# Nanobody substitutions against a translation elongation factor-like protein

The target is a translation elongation factor-like protein from Candidatus Ryanbacteria, possibly a single domain of it.

Target sequence: MEEKEIGTVTHYYNRAGVAVIKLADSIHIGDLVKFKKGSGDVEQAVVSLQIDHQNIPSAQRGAEVAMKVSEHVKPGTRITRLA

Starting nanobody (the binder), numbered sequentially along the chain: QVQLQESGGGLVQAGGSLRLSCAASGNDFSKYIFGWYRQAPGKERELVASISSKGRAVYADSVKGRFTISRDNAKNTVYLQMNSLKPEDTAVYYCAAARVSRSSGRVSSGRPKYYWGQGTQVTVSS

Computed backbone of the complex, before any changes:
């Protein structure tokens, strides 16, 4: 099983629990992702994705998407998808 | 492999509560990420809540603040506590599991394989 880097966190909104991610690869609701943190990787399923405050089922390379995340992630945090 | 069996569904009045359970059998319960999906007639399945192997939860906006996902690794069971139920919550609810493992360095083009329960009906009357 391989991790593929799919993007980087560009912003985090603490009140909303949302990370903004610049995508280097596609992402879909239901994918398993890891945030690569120095304190230990954080794994979650992709439950919510938004562009322009609209829920979307998926997004392509090059998009910036808002994702609900289970804990704080800093700008610069890399994201991988578990296959 | 894991086998999943949901229970706890039923008929409830709007504003009421239900707790769904998902009993998992098979090895390595603690290594799975679990989710609750729901499917109403004529609609696509919707992922409403997920809980990581370490117990961290994420919720869809449609249920945030009303539903709580939890897991009990000693009982190999995942729960969905559903409060303040609305008629729009009427659906078959499915427990799903996907295994999280360390990547070995090869790219897979597939989406993660989910293991599914058979579903439990929740009907919320107005």
């Amino acid at each position: 099983m391989e991790e593929k880097e799919i993007g980087t966190v560009t912003h985090y909104y603490n009140r909303a629990g949302v990370a903004v991610i610049k995508l280097a690869d596609s992402i879909h609701i239901g994918d398993l992702v890891k945030f690569k943190k120095g304190s230990g990787d954080v794994e979650q399923a992709v439950v919510s994705l938004q562009i322009d405050h609209q829920n979307i089922p998926s997004a392509q390379r090059g998009a910036e998407v808002a994702m609900k995340v289970s804990e704080h992630v800093k700008p610069g945090t890399r994201i991988t998808r578990l296959a | 492999q894991v086998q999943l069996q949901e229970s706890g569904g039923g008929l409830v009045q709007a504003g009421g509560s239900l707790r769904l359970s998902c009993a998992a059998s098979g090895n390595d319960f603690s290594k799975y990420i679990f989710g609750w999906y729901r499917q109403a007639p004529g609609k696509e399945r919707e992922l409403v809540a997920s809980i990581s192997s370490k117990g961290r939860a994420v919720y869809a906006d449609s249920v945030k603040g009303r539903f709580t996902i939890s897991r009990d690794n000693a009982k190999n069971t995942v729960y969905l506590q559903m409060n303040s139920l609305k008629p729009e919550d009427t659906a078959v609810y499915y427990c799903a599991a996907a295994r999280v493992s360390r990547s070995s360095g090869r790219v897979s083009s597939g989406r993660p394989k989910y293991y599914w329960g058979q579903g439990t009906q929740v009907t919320v009357s107005s």

All structures here are computed, and whether a change helps or harms binding is a prediction that no measurement has checked.

Design 1. The binder receives R106→L and Y114→W in CDR3, and predicted binding is improved. Position 106 makes no lasting contact before or after. W114 preserves the tyrosine's hydrogen bond to the backbone of target G30 and also rests against target A45. The broader indole ring plausibly covers more surface, although its effect cannot be separated from that of L106. Both substitutions enter the baseline, the best design so far.

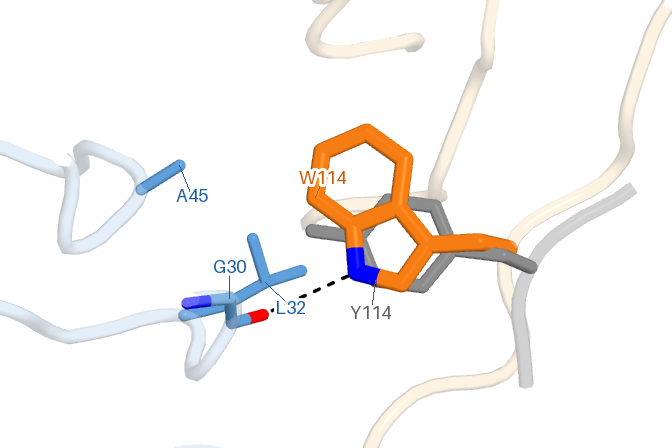
Y114→W is shown with target G30, L32 and A45, with the old side chain gray, the new one orange and target residues blue. Throughout, dashed lines are the polar contacts of just the one model drawn; the discussion ignores those that don't recur across predictions.

Design 2. Combining Y59→E in CDR2 with R102→M and V107→F in CDR3 gives a design that scores below the baseline. Binder position 59 still only grazes target V47 and K68, and position 102 still grazes target M1. F107 packs against target A83, which the valine hardly reached. These contacts do not explain the decline, and the substitutions are dropped.

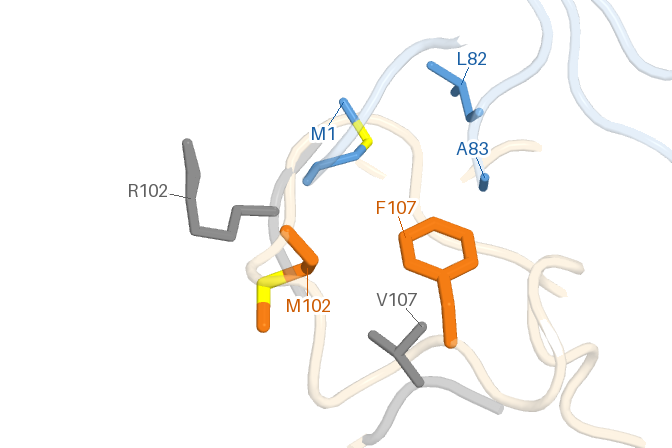
R102→M and V107→F are shown with target M1, L82 and A83.

Design 3. With S52→L and V58→I in CDR2 and G110→L in CDR3, the nanobody is predicted to bind far worse. No reliable complex emerges. In the baseline, binder V58 sits against target V47, K68 and S70, while S52 skims target E43 and G110 skims target R81 to A83. Every replacement adds bulk, so crowding is a reasonable guess, but its location is unknown. The baseline stands.

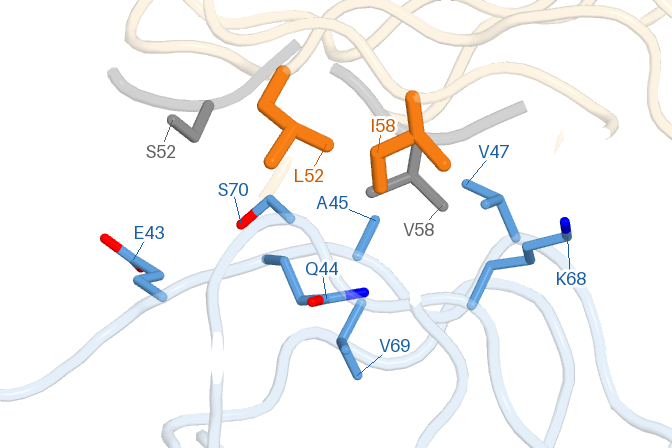
V58→I and S52→L are shown with target E43, Q44, A45, V47, K68, V69 and S70.

Design 4. I33→L in CDR1, together with the reversal W114→Y in CDR3, is disfavored by the calculation. Binder L33 extends the isoleucine's packing on target Q44 to target L32 and A45, and binder S52 and S53 gain contacts with target E43. Y114 still hydrogen-bonds to target G30 but gives up target A45. This agrees with design 1 in suggesting a preference for tryptophan, though L33 could also be responsible. Neither substitution is kept.

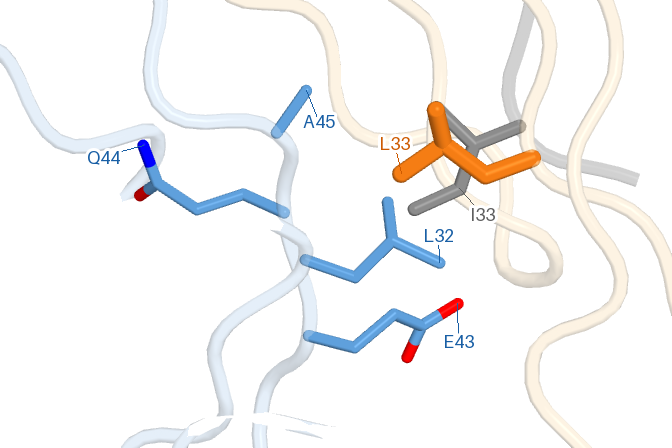
I33→L is shown with target L32, E43, Q44 and A45.

Design 5. The CDR2 substitutions S52→R and Y59→D have a strongly negative predicted effect. The new contacts look attractive. Binder R52 packs on target V42, hydrogen-bonds to the backbone of target E43, and forms salt bridges with target E43 and E71. Binder D59 makes a salt bridge and a backbone hydrogen bond with target K68. However, binder R56 loses its own bridge to target E71. Charged groups must shed water to pair, and these pairs may not repay that cost. The baseline is unchanged.

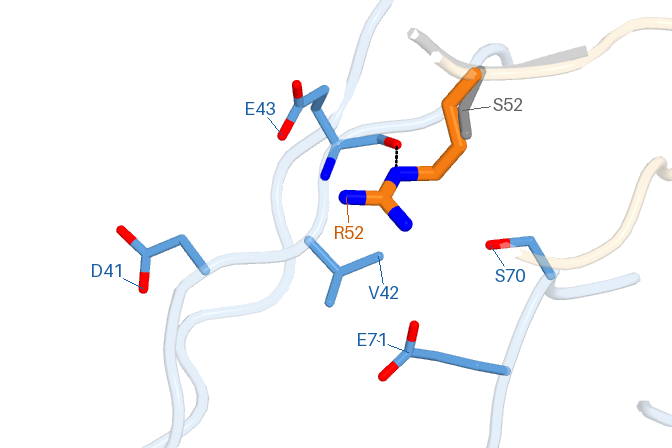
S52→R is shown with target D41, V42, E43, S70 and E71.

Design 6. F29→L and S30→D in CDR1 accompany V107→D in CDR3, and the result scores above the baseline. Binder positions 29 and 30 have no persistent target contact in either form, and D107 loses the valine's faint touch on target A83. Direct contacts therefore offer no explanation. Loop shape or the added negative charge might matter. All three substitutions are carried forward.

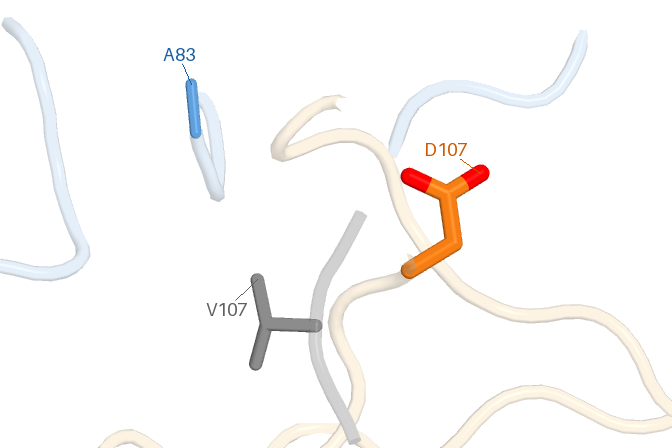
V107→D is shown with target A83.

Design 7. A57→G and Y59→F, both in CDR2, are favored by the calculation. Binder G57 brushes target S70 as the alanine did, and F59 adds target S48 to its light contacts with target V47 and K68. The clearer changes occur elsewhere. Binder S53 trades its earlier hydrogen bond to target E43 for bonding to that residue's backbone, including a backbone-to-backbone link, and binder I33 shifts from target Q44 to L32. Glycine's flexibility may let CDR2 settle against the target strand, though neither substitution is tested alone. This becomes the baseline.

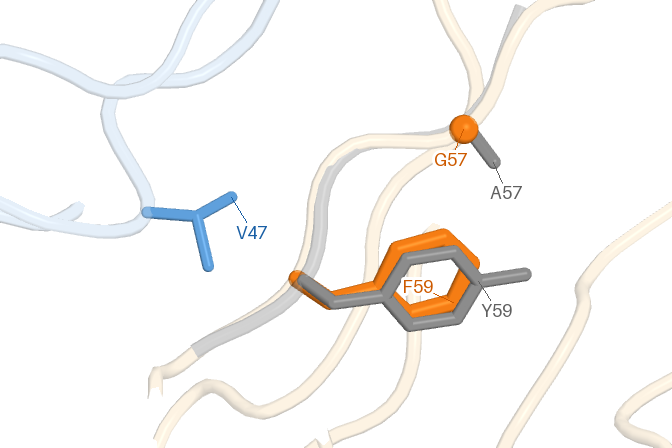
Y59→F and A57→G are shown with target V47.

Design 8. Predicted binding is reduced when the CDR2 reversals G57→A and F59→Y are combined with L106→S in CDR3. Binder S106 gains a hydrogen bond to the backbone of target A83, while positions 57 and 59 remain peripheral. Binder S53 loses its bonding to the backbone of target E43, and I33 moves from target E43 to Q44. This largely mirrors design 7, supporting the inference that G57, F59 or both help position CDR2. The baseline is retained.

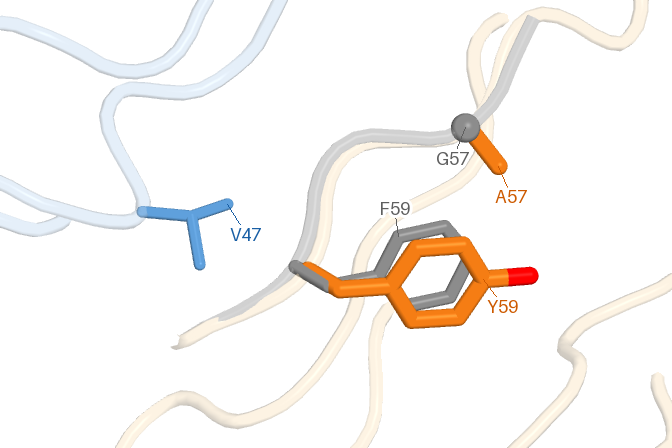
F59→Y and G57→A are shown with target V47.

Design 9. S50→D in CDR2 and S101→E in CDR3 put the design far below the baseline in predicted binding. The calculation cannot place it on the target with confidence. Baseline S101 has no regular contact, but S50 lies just beside target A45 and V47. A carboxylate next to these nonpolar residues would lack a compensating charge, making D50 the likelier cause. Both substitutions are discarded.

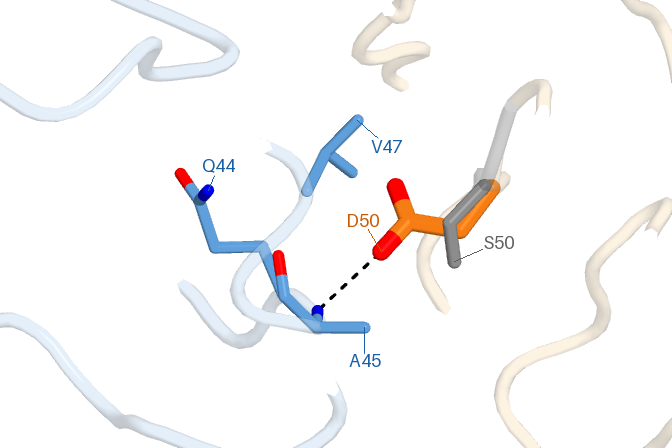
S50→D is shown with target Q44, A45 and V47.

Design 10. The nanobody with I33→E in CDR1 and P112→T in CDR3 is predicted to bind worse. Binder E33 stays on target L32, exchanges target E43 for Q44 and A45, and hydrogen-bonds to the backbone of target A45. T112 keeps the proline's packing on target D31 and L32 and adds a hydrogen bond to the latter's backbone. Meanwhile, binder S53 loses its hold on target E43. The new bonds may not offset this loss, a charge beside leucine, or the removal of proline's rigidity. The baseline stays.

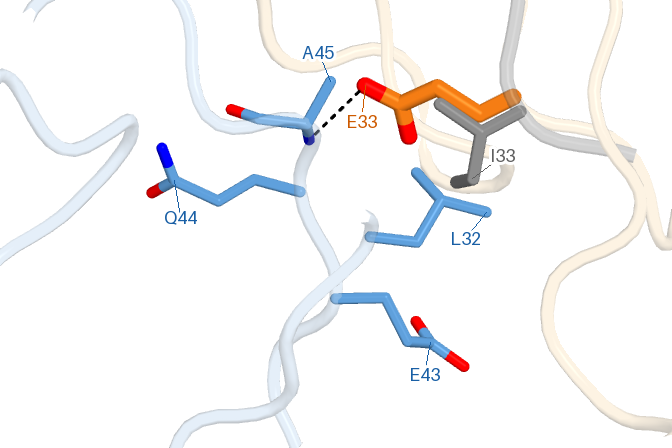
I33→E is shown with target L32, E43, Q44 and A45.

Design 11. Making S52→T, K54→R and F59→A in CDR2 greatly reduces predicted binding. Binder T52 presses on target Q44, which the serine only skimmed, and A59 makes a backbone hydrogen bond to target K68. R54 forms a salt bridge with target E71, abandoning the lysine's hydrogen bond to the backbone of target G40 and its packing on target V42. Binder S53 again loses its bonding to the backbone of target E43. The loop appears to have exchanged a close fit for a less useful charge pair, and nothing is carried forward.

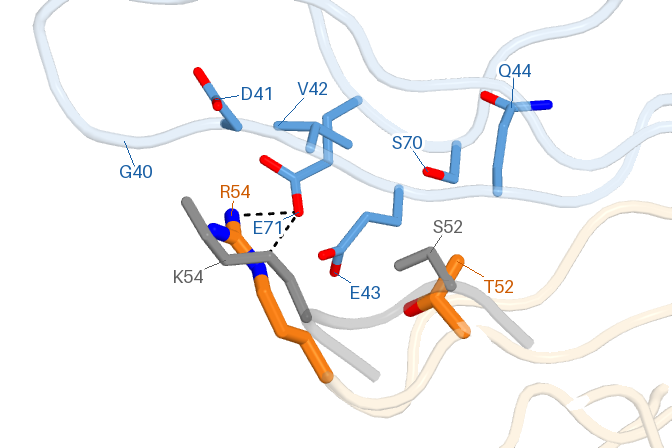
K54→R and S52→T are shown with target G40, D41, V42, E43, Q44, S70 and E71.

Design 12. For G57→N in CDR2 with R111→S in CDR3, the predicted effect is large and negative. Binder R111 lies against target H28, whereas the short serine merely brushes target A83. N57 touches target S70 as lightly as glycine does, yet binder S53 loses its packing and hydrogen bonding with target E43. As in design 8, replacing G57 coincides with disruption there, although losing the arginine may also matter. The baseline holds.

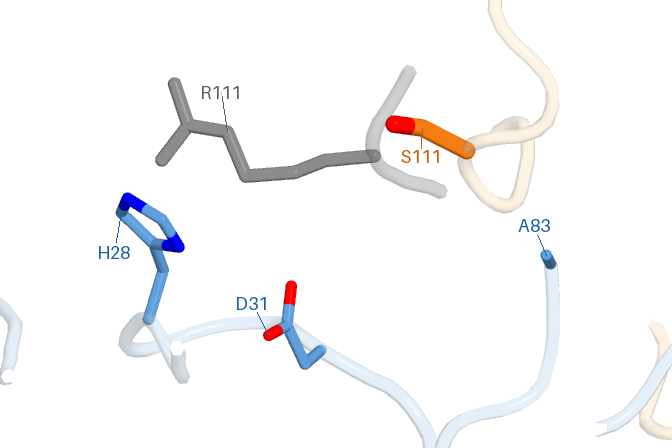
R111→S is shown with target H28, D31 and A83.

Design 13. S53→H and V58→W in CDR2, plus S101→Y in CDR3, are strongly disfavored by the calculation. No trustworthy binding arrangement is found. In the baseline, binder S53 bonds to the backbone of target E43, V58 fits against target V47, V69 and S70, and S101 makes no sustained contact. Large rings may not fit at the closely engaged CDR2 positions. The substitutions are set aside.

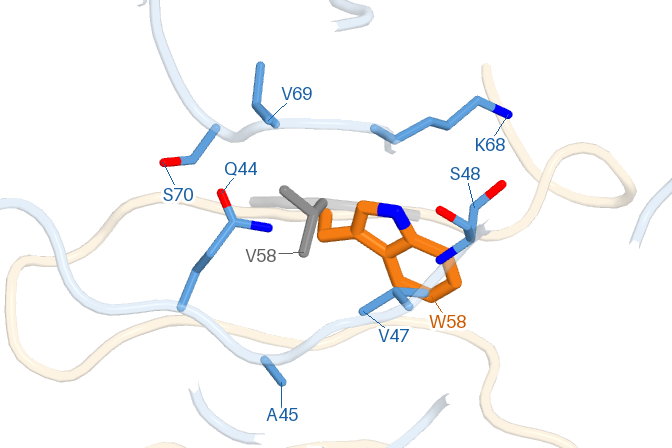
V58→W is shown with target Q44, A45, V47, S48, K68, V69 and S70, with the variant laid onto the earlier design's pose.

Design 14. A nanobody carrying S50→R and V58→N in CDR2 scores far below the baseline. Its placement is too uncertain to read contacts from. Arginine puts a long, charged side chain where binder S50 borders target A45 and V47, and asparagine puts a polar amide where binder V58 meets target V47 and V69. Either could be a poor match for this nonpolar surface. Neither is adopted.

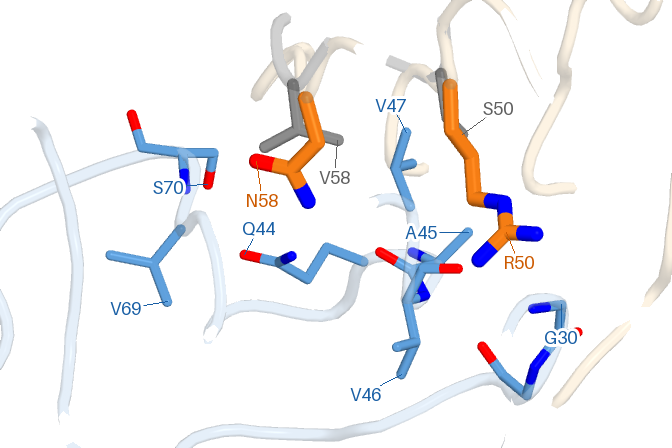
V58→N and S50→R are shown with target G30, D31, Q44, A45, V46, V47, V69 and S70, with the variant laid onto the earlier design's pose.

Design 15. After S52→F in CDR2 and V100→L in CDR3, predicted binding is much reduced. Binder L100 packs on target L32 just as the valine does. F52 now leans on target E43, while binder I33 and S53 lose, respectively, their packing and backbone bonding with that residue. The ring may wedge CDR2 away from the strand. Every larger residue tried at position 52 accompanies a steep decline, though always alongside other substitutions. The baseline remains.

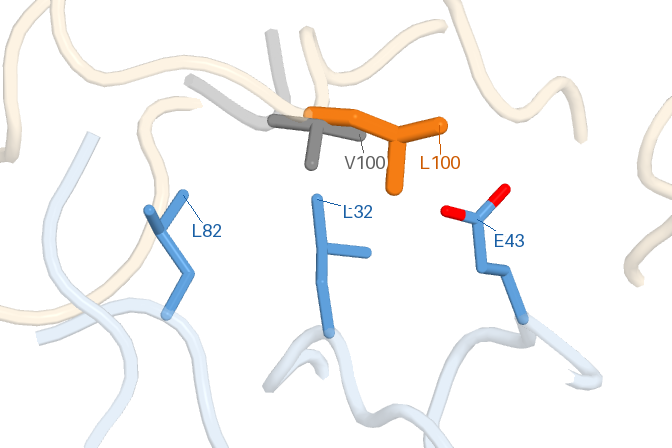
V100→L is shown with target L32, E43 and L82.

Design 16. With S53→Y and V58→S in CDR2 and W114→S in CDR3, the design is predicted to bind far worse. It yields no dependable pose. Tyrosine may crowd the approach of binder position 53 to target E43. The serines remove much of the surface that binder V58 offers to target V47 and V69, and that W114 offers to target G30, L32 and A45. Any of these could explain the result, and none is kept.

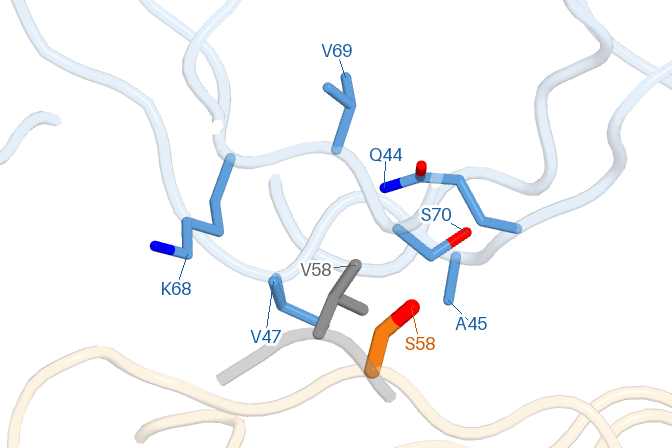
V58→S is shown with target Q44, A45, V47, K68, V69 and S70.

The best design overall is design 7, which carries F29→L, S30→D, A57→G, Y59→F, R106→L, V107→D and Y114→W. It is predicted to bind far better than the starting nanobody, with a confidently modelled interface.

Final sequence: QVQLQESGGGLVQAGGSLRLSCAASGNDLDKYIFGWYRQAPGKERELVASISSKGRGVFADSVKGRFTISRDNAKNTVYLQMNSLKPEDTAVYYCAAARVSRSSGLDSSGRPKWYWGQGTQVTVSS

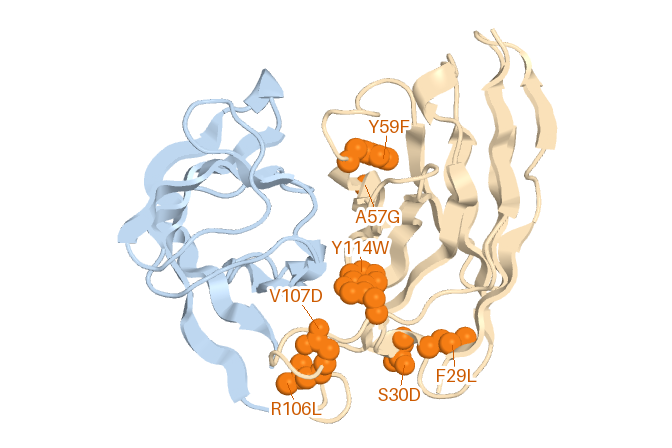
The final complex is shown with the target pale blue, the binder pale orange and side chains that differ from the start as orange spheres.

The predictions favor nonpolar cover for the target's exposed strands. Binder I33, A98, V100, P112 and W114 gather around target L32, with the tryptophan also reaching target A45 and hydrogen-bonding to target G30. Binder L47 and V58 cover target V47. Valine appears well matched at position 58, since designs with larger or more polar replacements all lose a reliable pose.

In CDR2, the predictions favor small residues that let the loop meet the backbone of target E43: serine at binder positions 50, 52 and 53, and glycine at 57, accompanied by F59. Long or charged side chains serve at the margins, where binder K54 meets target G40 and V42, R111 rests on target H28, and framework D61 pairs with target Q50 and K68.

The calculations argue against bulk at binder positions 52 and 53, charge at 33 or 50, and extra salt bridges gained at the expense of the existing fit. Because every design combines substitutions, these preferences are inferences, and no position's contribution is established on its own.